# Designing a nanobody against a Roseovarius regulatory protein

The target is the CsgBAC operon transcriptional regulatory protein from Roseovarius: MLPDPEPSEANDIANACQSKPSKLKAHNAAVIAKLTAREFQIMDFIAKGERNKTIARLLGLSEHTIKLHVHNIFGKIGVDNRTSAARWYLSKNAQLEIE

The starting nanobody, numbered sequentially like the target: QVQLVESGGGLVQAGDSLRLSCAASGRTSSTDNMGWFRQALGKEREFVAVILGSPGFTYYTDSVKGRFTISRDNAKNTVYLQMNSLKPEDTAVYYCARQGGDSDYFVYEEEAFAYWGQGTQVTVSS

The two are predicted to dock like this:
Amino acid sequence: MLPDPEPSEANDIANACQSKPSKLKAHNAAVIAKLTAREFQIMDFIAKGERNKTIARLLGLSEHTIKLHVHNIFGKIGVDNRTSAARWYLSKNAQLEIE
Amino acid sequence: QVQLVESGGGLVQAGDSLRLSCAASGRTSSTDNMGWFRQALGKEREFVAVILGSPGFTYYTDSVKGRFTISRDNAKNTVYLQMNSLKPEDTAVYYCARQGGDSDYFVYEEEAFAYWGQGTQVTVSS
Repeated sequence: MLPDPEPSEANDIANACQSKPSKLKAHNAAVIAKLTAREFQIMDFIAKGERNKTIARLLGLSEHTIKLHVHNIFGKIGVDNRTSAARWYLSKNAQLEIE
Repeated sequence: QVQLVESGGGLVQAGDSLRLSCAASGRTSSTDNMGWFRQALGKEREFVAVILGSPGFTYYTDSVKGRFTISRDNAKNTVYLQMNSLKPEDTAVYYCARQGGDSDYFVYEEEAFAYWGQGTQVTVSS
């Protein structure tokens, strides 16, 4: 009934997010612990929709340095584009430790 | 400059709760990373909790996870540490810290923080 796998990618992501909440919390906590203070600053600007040139100006860094930080952030949080990074950062369901 | 003042420490019994407050004076930013560290007698200062960025990601050392909650009130320029189910092992001087240190360090490392309070004592008797 599924001749092509295109719809299953969303289901695979949803399944990974729903499987074993304690493992998901530990994974997100481990990812957060690998980010530097600078990387969190940059994530906040990305979530606000700022472009690299603007972020560079606001932080007093070169645009090349911002591109490198953004690349490293994406690798650490496991995304490959800016929209997904912003969603990860803003998601209340990204297992922020509330209790 | 920025000054941080902790309050809310005291002597309590095991199982009790306390809420620590850290009021900042001077320049404020709602996106600064803020944290709590503690130092027990004869031990090195250790990470307890941090609240990060605009949406407030939180991260805790394993020994307090599920018992302690860090939060902040940006309107009051204050960070809180709610400590529930206190144990004698939680006895320490608790320090509030605010970012501004070396941004290349991890968010739980002392070197990432430039501004520190003078500490408030928490003593948990059995």

All structures and outcomes here are unverified computational predictions, not measurements.

## 1. L52→I + G100→D

The starting binder has no reliable placement on the target, so neither L52 in CDR2 nor G100 in CDR3 has clear contacts. How does L52→I + G100→D compare with it?

Result: It probably outperforms the start and becomes the incumbent, the best design so far. I52 rests against target F40, while D100 only grazes target Q41. Isoleucine suits an aromatic neighbour, though either mutation could be responsible.

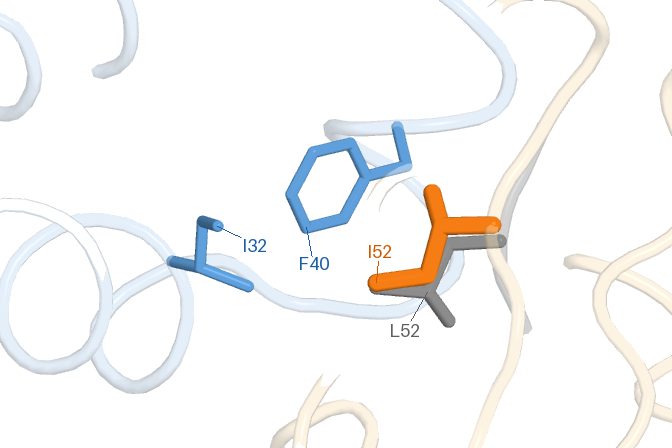
L52→I near target I32 and F40, with the old side chain gray, the new one orange and target residues blue. Throughout, dashed lines are the polar contacts of just the one model drawn; the text counts only contacts that most of the models share.

## 2. F57→G + Y108→W

Binder F57 in CDR2 nestles among target I32, F40, W88 and Y89, and Y108 in CDR3 meets target A33. Would F57→G + Y108→W be an upgrade?

Result: No, a predicted downgrade, and the incumbent stays. The variant has no dependable placement. Stripping a ring from a hydrophobic patch is a plausible cause, but the bulkier tryptophan may contribute.

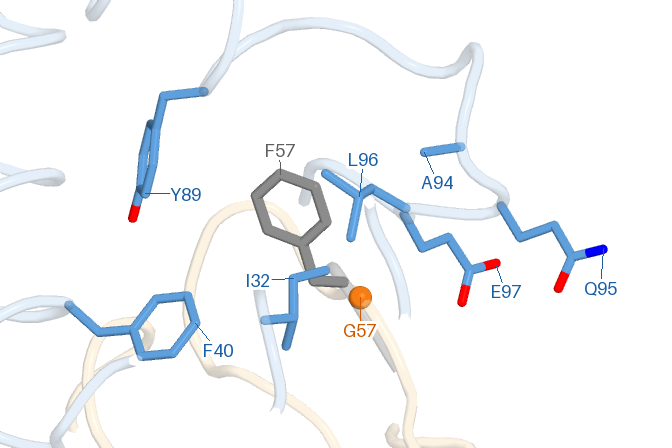
F57→G with target I32, F40, Y89 and A94 to E97.

## 3. G53→Y + V107→T

Binder G53 in CDR2 skims target Y89. V107 in CDR3 touches target F40 and shares a backbone hydrogen bond with target L35. Is a colleague right that G53→Y + V107→T weakens binding?

Result: Yes, predicted binding is far poorer, and both mutations are dropped. No clear binding position emerges. Tyrosine may not fit where glycine does, and threonine puts a polar hydroxyl beside a hydrophobic ring.

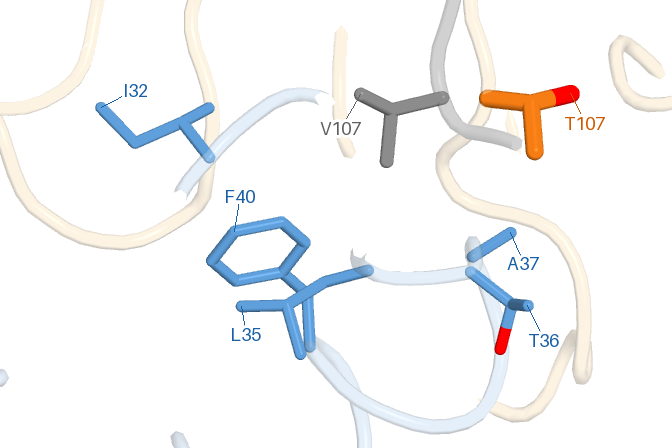
V107→T, laid onto the earlier pose, with target I32, L35, T36, A37 and F40.

## 4. F106→Q + A112→W

In CDR3, F106 leans on target K34 and A112 brushes target A37. Verdict on F106→Q + A112→W?

Result: Strongly detrimental in the prediction, so the incumbent stands. The binder's placement becomes uncertain. Tryptophan may crowd the loop, or glutamine may suit its position poorly; the pair cannot separate these possibilities.

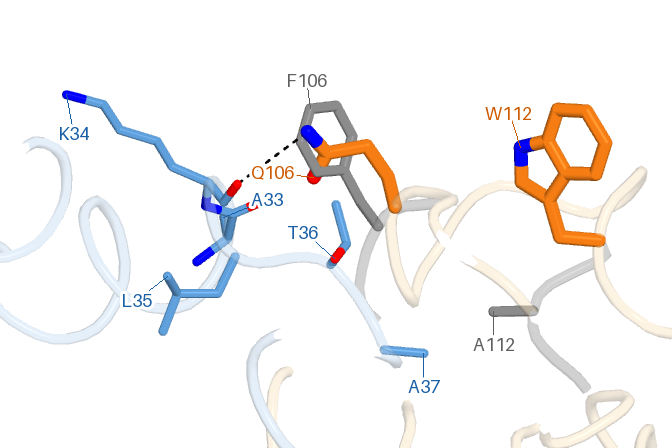
F106→Q + A112→W with target A33 to A37.

## 5. D102→S

Binder D102 in CDR3 forms a salt bridge with target R38. How does D102→S affect binding?

Result: It probably matches the incumbent, which is retained. Serine makes only glancing contact with R38. The salt bridge seems to add little, perhaps because water competes for both charges.

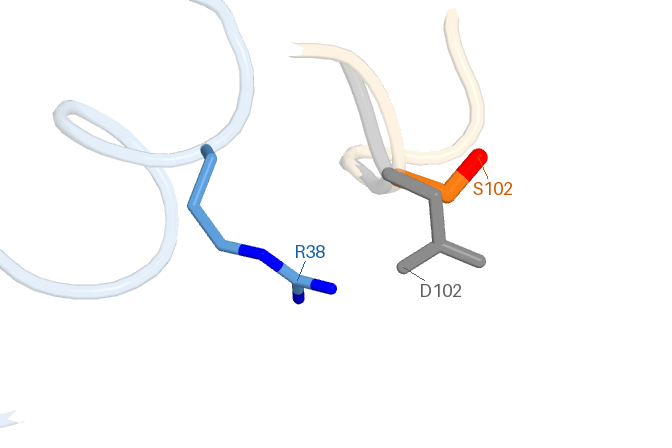
D102→S beside target R38.

## 6. G101→S + D102→S + V107→I

In CDR3, G101 hydrogen-bonds through its backbone to target R38, D102 pairs with the same arginine, and V107 meets target L35 and F40. Is G101→S + D102→S + V107→I an upgrade?

Result: Yes, a predicted upgrade, and all three are carried forward. S101 bonds backbone to backbone with R38, which S102 scarcely reaches. I107 keeps the L35 bond and F40 contact and adds target I32 and T36, although binder Q99 and Y105 lose touch with target A37. Since D102→S alone is neutral, the gain probably comes from fuller hydrophobic packing at 107, a steadier backbone at 101, or both.

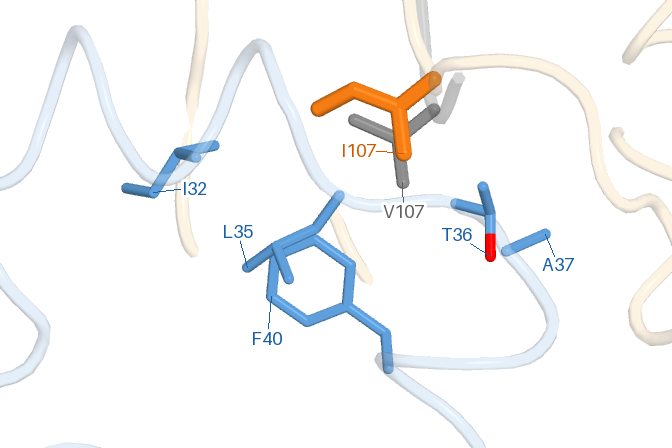
V107→I with target I32, L35, T36, A37 and F40.

## 7. D104→E

Binder D104 in CDR3 lies just within reach of target T36, R38 and H69. Does D104→E bind more poorly, as a colleague suspects?

Result: No, it is predicted to bind more strongly and becomes the incumbent. E104 lies against R38, and binder F57 picks up target K92. The charge is unchanged, so glutamate's extra reach toward the arginine is the likely advantage.

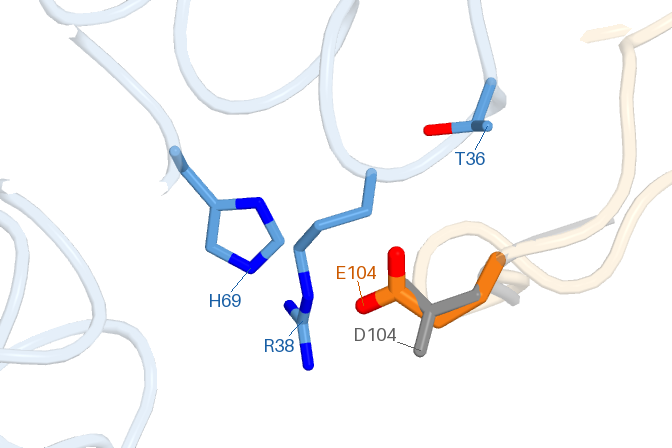
D104→E with target T36, R38 and H69.

## 8. P55→F + T58→V

In CDR2, P55 sits against target Y89 and T58 grazes target I32. Verdict on P55→F + T58→V?

Result: Predicted to be beneficial, and both are kept. The binder shifts, and F55 spreads across target D44, A47, K48, Y89 and L90, while V58 holds no lasting contact. Binder S54 gains hydrogen bonds to D44 and K48. In exchange, binder Y59 leaves target A33, and I107 leaves target I32 and T36. The ring's broad coverage of these helices probably helps, though valine could act through loop shape.

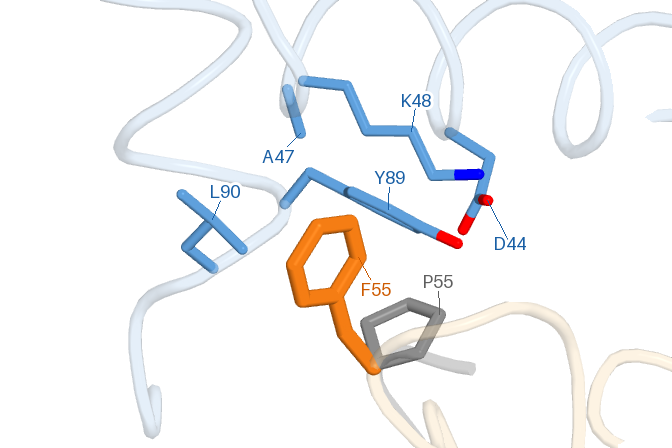
P55→F, with the old binder laid onto the new pose, near target D44, A47, K48, Y89 and L90.

## 9. Q99→L + E104→D + F106→P

In CDR3, Q99 touches target A37, E104 target R38, and F106 target K34 and T36. How does Q99→L + E104→D + F106→P fare?

Result: It probably underperforms the incumbent and is set aside. L99 still meets A37, but D104 and P106 only skim the target. The binder moves, losing the hydrogen bonds from S101 to target Q41 and from I107 to target L35. Shortening residue 104 undoes an earlier gain, making it the leading suspect.

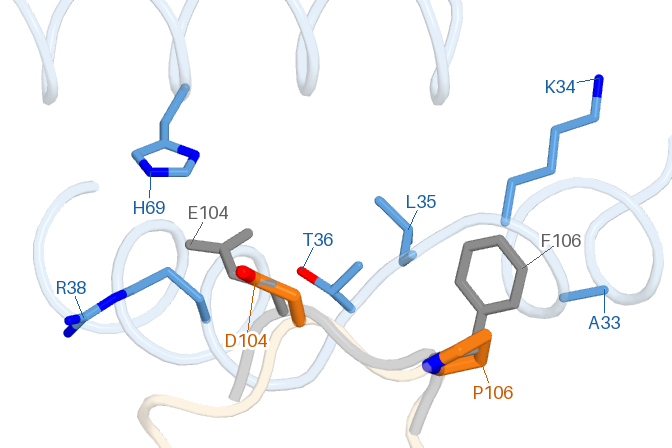
F106→P + E104→D with target A33 to T36, R38 and H69.

## 10. T31→S + Q99→L + F106→P

Binder T31 in CDR1 has no stable contact, while Q99 and F106 lie against target A37, K34 and T36. Would T31→S + Q99→L + F106→P be an upgrade?

Result: No, more of a predicted wash, and the incumbent remains. S31 stays clear, L99 keeps A37, and P106 touches only lightly. The same hydrogen bonds to target Q41 and L35 disappear, while binder S103 gains a backbone bond to A37 and F57 reaches target H27. This points further to E104→D in the previous variant, although E104 loses its R38 contact here too, so contacts alone do not explain the difference.

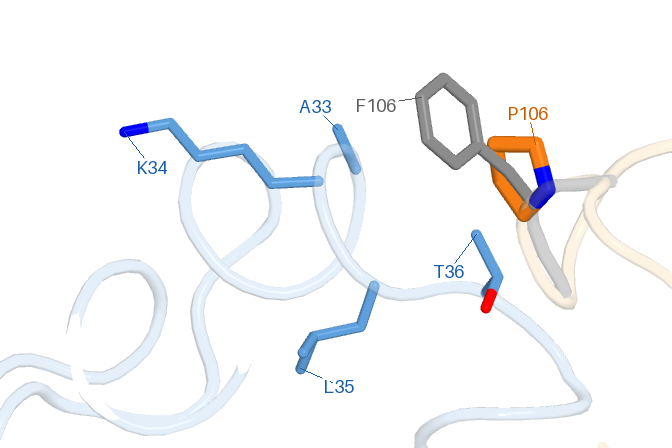
F106→P with target A33 to T36.

## 11. G53→T + S101→K

Binder G53 brushes target D44 and Y89. S101 hydrogen-bonds to target Q41 and the R38 backbone. Is a colleague right to expect poorer binding from G53→T + S101→K?

Result: Yes, far poorer in the prediction, and neither is kept. T53 has no consistent partner, and K101 keeps the backbone bond but merely rests against Q41. The binder shifts, and S54 loses its bond to target K48 and its backbone bond to D44. Threonine may distort a turn that needs glycine, and lysine brings positive charge close to R38.

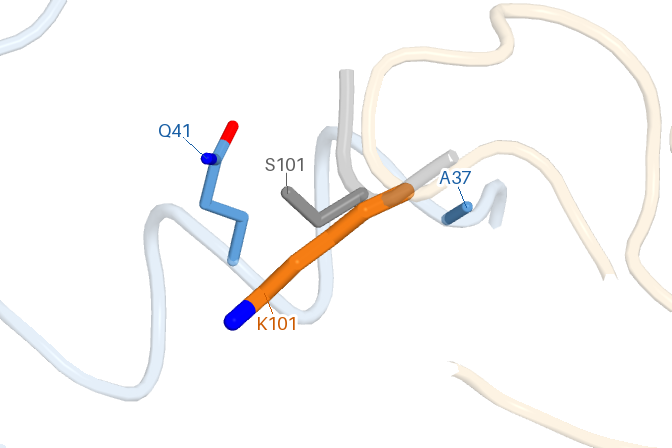
S101→K with target A37 and Q41.

## 12. S102→E

Binder S102 makes faint contact with target R38 and Q41. Verdict on S102→E?

Result: Predicted to be neutral, leaving the incumbent in place. E102 settles against R38, and binder F57 gains target N93. With aspartate, serine and glutamate performing similarly, charge at 102 appears unimportant.

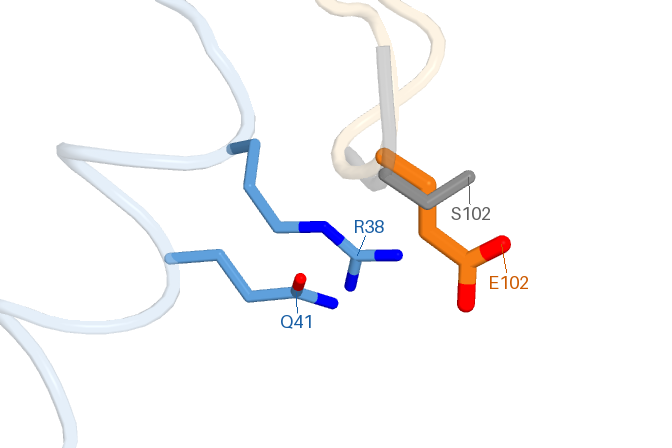
S102→E with target R38 and Q41.

## 13. S54→G + F55→A

Binder S54 hydrogen-bonds to target D44 and K48, and F55 covers those residues plus target A47, Y89 and L90. How does S54→G + F55→A compare with the incumbent?

Result: It probably underperforms and is discarded. G54 loses the bonds, while A55 retains only Y89 and adds a backbone bond to target N93. As the binder shifts, S101 and E104 let go of target R38, and S101 also loses Q41. Together, the hydroxyl and ring seem to hold CDR2 in a position that also suits CDR3.

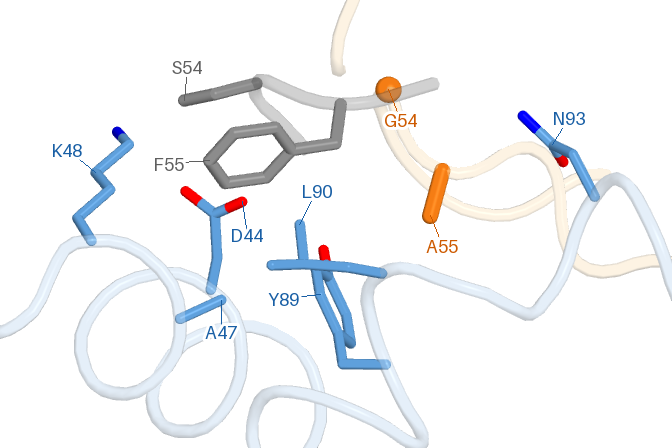
F55→A + S54→G with target D44, A47, K48, Y89, L90 and N93.

## 14. F106→P + A114→D

In CDR3, F106 rests on target K34 and T36, while A114 has no regular partner. Would F106→P + A114→D improve binding?

Result: No, the prediction is about even, so the incumbent continues. P106 grazes target A33, L35 and T36, D114 stays off the interface, and binder I107 gains target A37. The ring at 106 again looks dispensable, which suggests that losing it does not by itself explain variant 4.

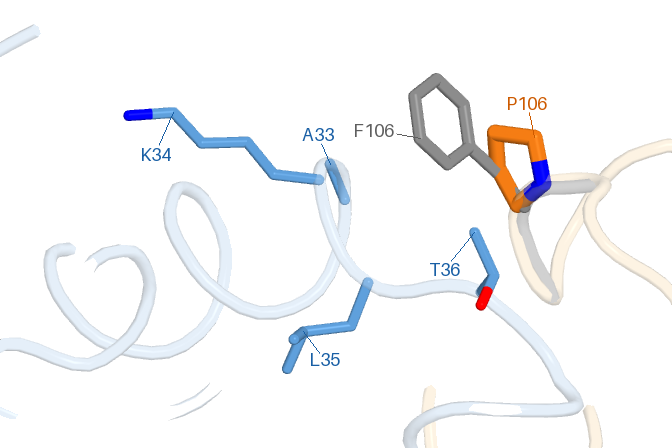
F106→P beside target A33, K34, L35 and T36.

## 15. N33→S + Q99→L

Binder N33 in CDR1 makes no persistent contact, and Q99 touches target A37. Does N33→S + Q99→L bind more poorly, as a colleague believes?

Result: No, predicted binding is comparable, and the incumbent holds. S33 remains out of contact and L99 keeps A37. The binder shifts, bringing S101 against target Q41 and breaking the I107 bond to target L35. The small alanine apparently accepts either glutamine or leucine as a neighbour.

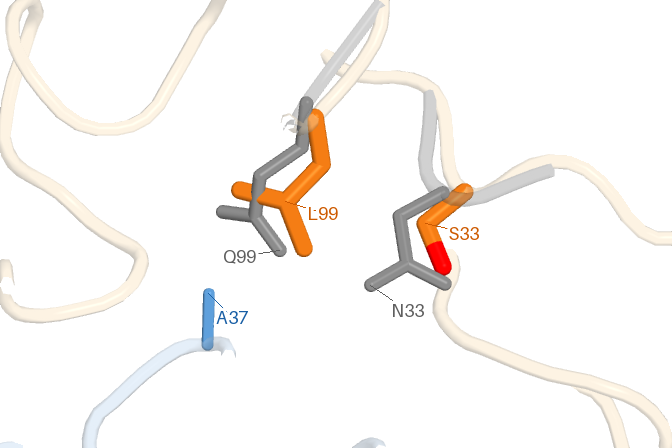
Q99→L + N33→S, with the old binder laid onto the new pose, near target A37.

## 16. F57→S + S101→R

Binder F57 sits among target I32, F40, W88 and Y89, and S101 bonds to target R38 and Q41. Verdict on F57→S + S101→R?

Result: Predicted to be highly detrimental, and neither is adopted. S57 trades the hydrophobic patch for a hydrogen bond to target N93, and R101 only skims target A37, R38 and Q41. The binder moves, and Q99 leaves A37. Both mutations echo earlier losing pairs: one removes the ring at 57, and the other puts a long, positive side chain near R38.

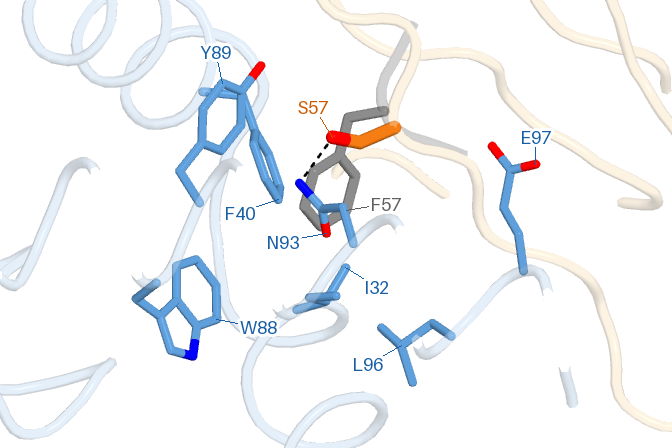
F57→S with target I32, F40, W88, Y89, N93, L96 and E97.

## What does this target want from a binder?

Variant 8 is the best overall, with a confidently modelled interface and far better predicted binding than the start. It carries L52→I + P55→F + T58→V + G100→D + G101→S + D102→S + D104→E + V107→I.

Its sequence: QVQLVESGGGLVQAGDSLRLSCAASGRTSSTDNMGWFRQALGKEREFVAVIIGSFGFVYYTDSVKGRFTISRDNAKNTVYLQMNSLKPEDTAVYYCARQDSSSEYFIYEEEAFAYWGQGTQVTVSS

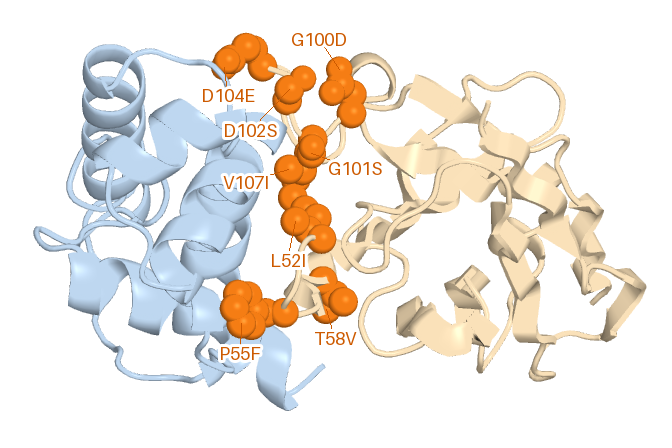
The final complex, with the target pale blue, the binder pale orange and side chains that differ from the start as orange spheres.

In CDR2, the predictions favor aromatic rings against the target's helices: F57 on target I32, F40, W88 and Y89, and F55 on the patch around target A47, Y89 and L90. Binder S54 adds hydrogen bonds to target D44 and K48, while the hydrophobic I52 and I107 both meet target F40.

In CDR3, they favor backbone pairing with target L35, A37 and R38, a small residue at binder position 101, and glutamate over aspartate at 104. Binder positions 99, 102 and 106 tolerate the alternatives leucine, glutamate and proline, respectively, without predicted gain.

The predictions argue against shrinking binder residues 54, 55 or 57, replacing G53, or placing lysine or arginine at 101, and more tentatively against threonine at 107 or tryptophan at 108 or 112. Each of these warnings comes from paired mutations, so the cost of any one alone remains uncertain.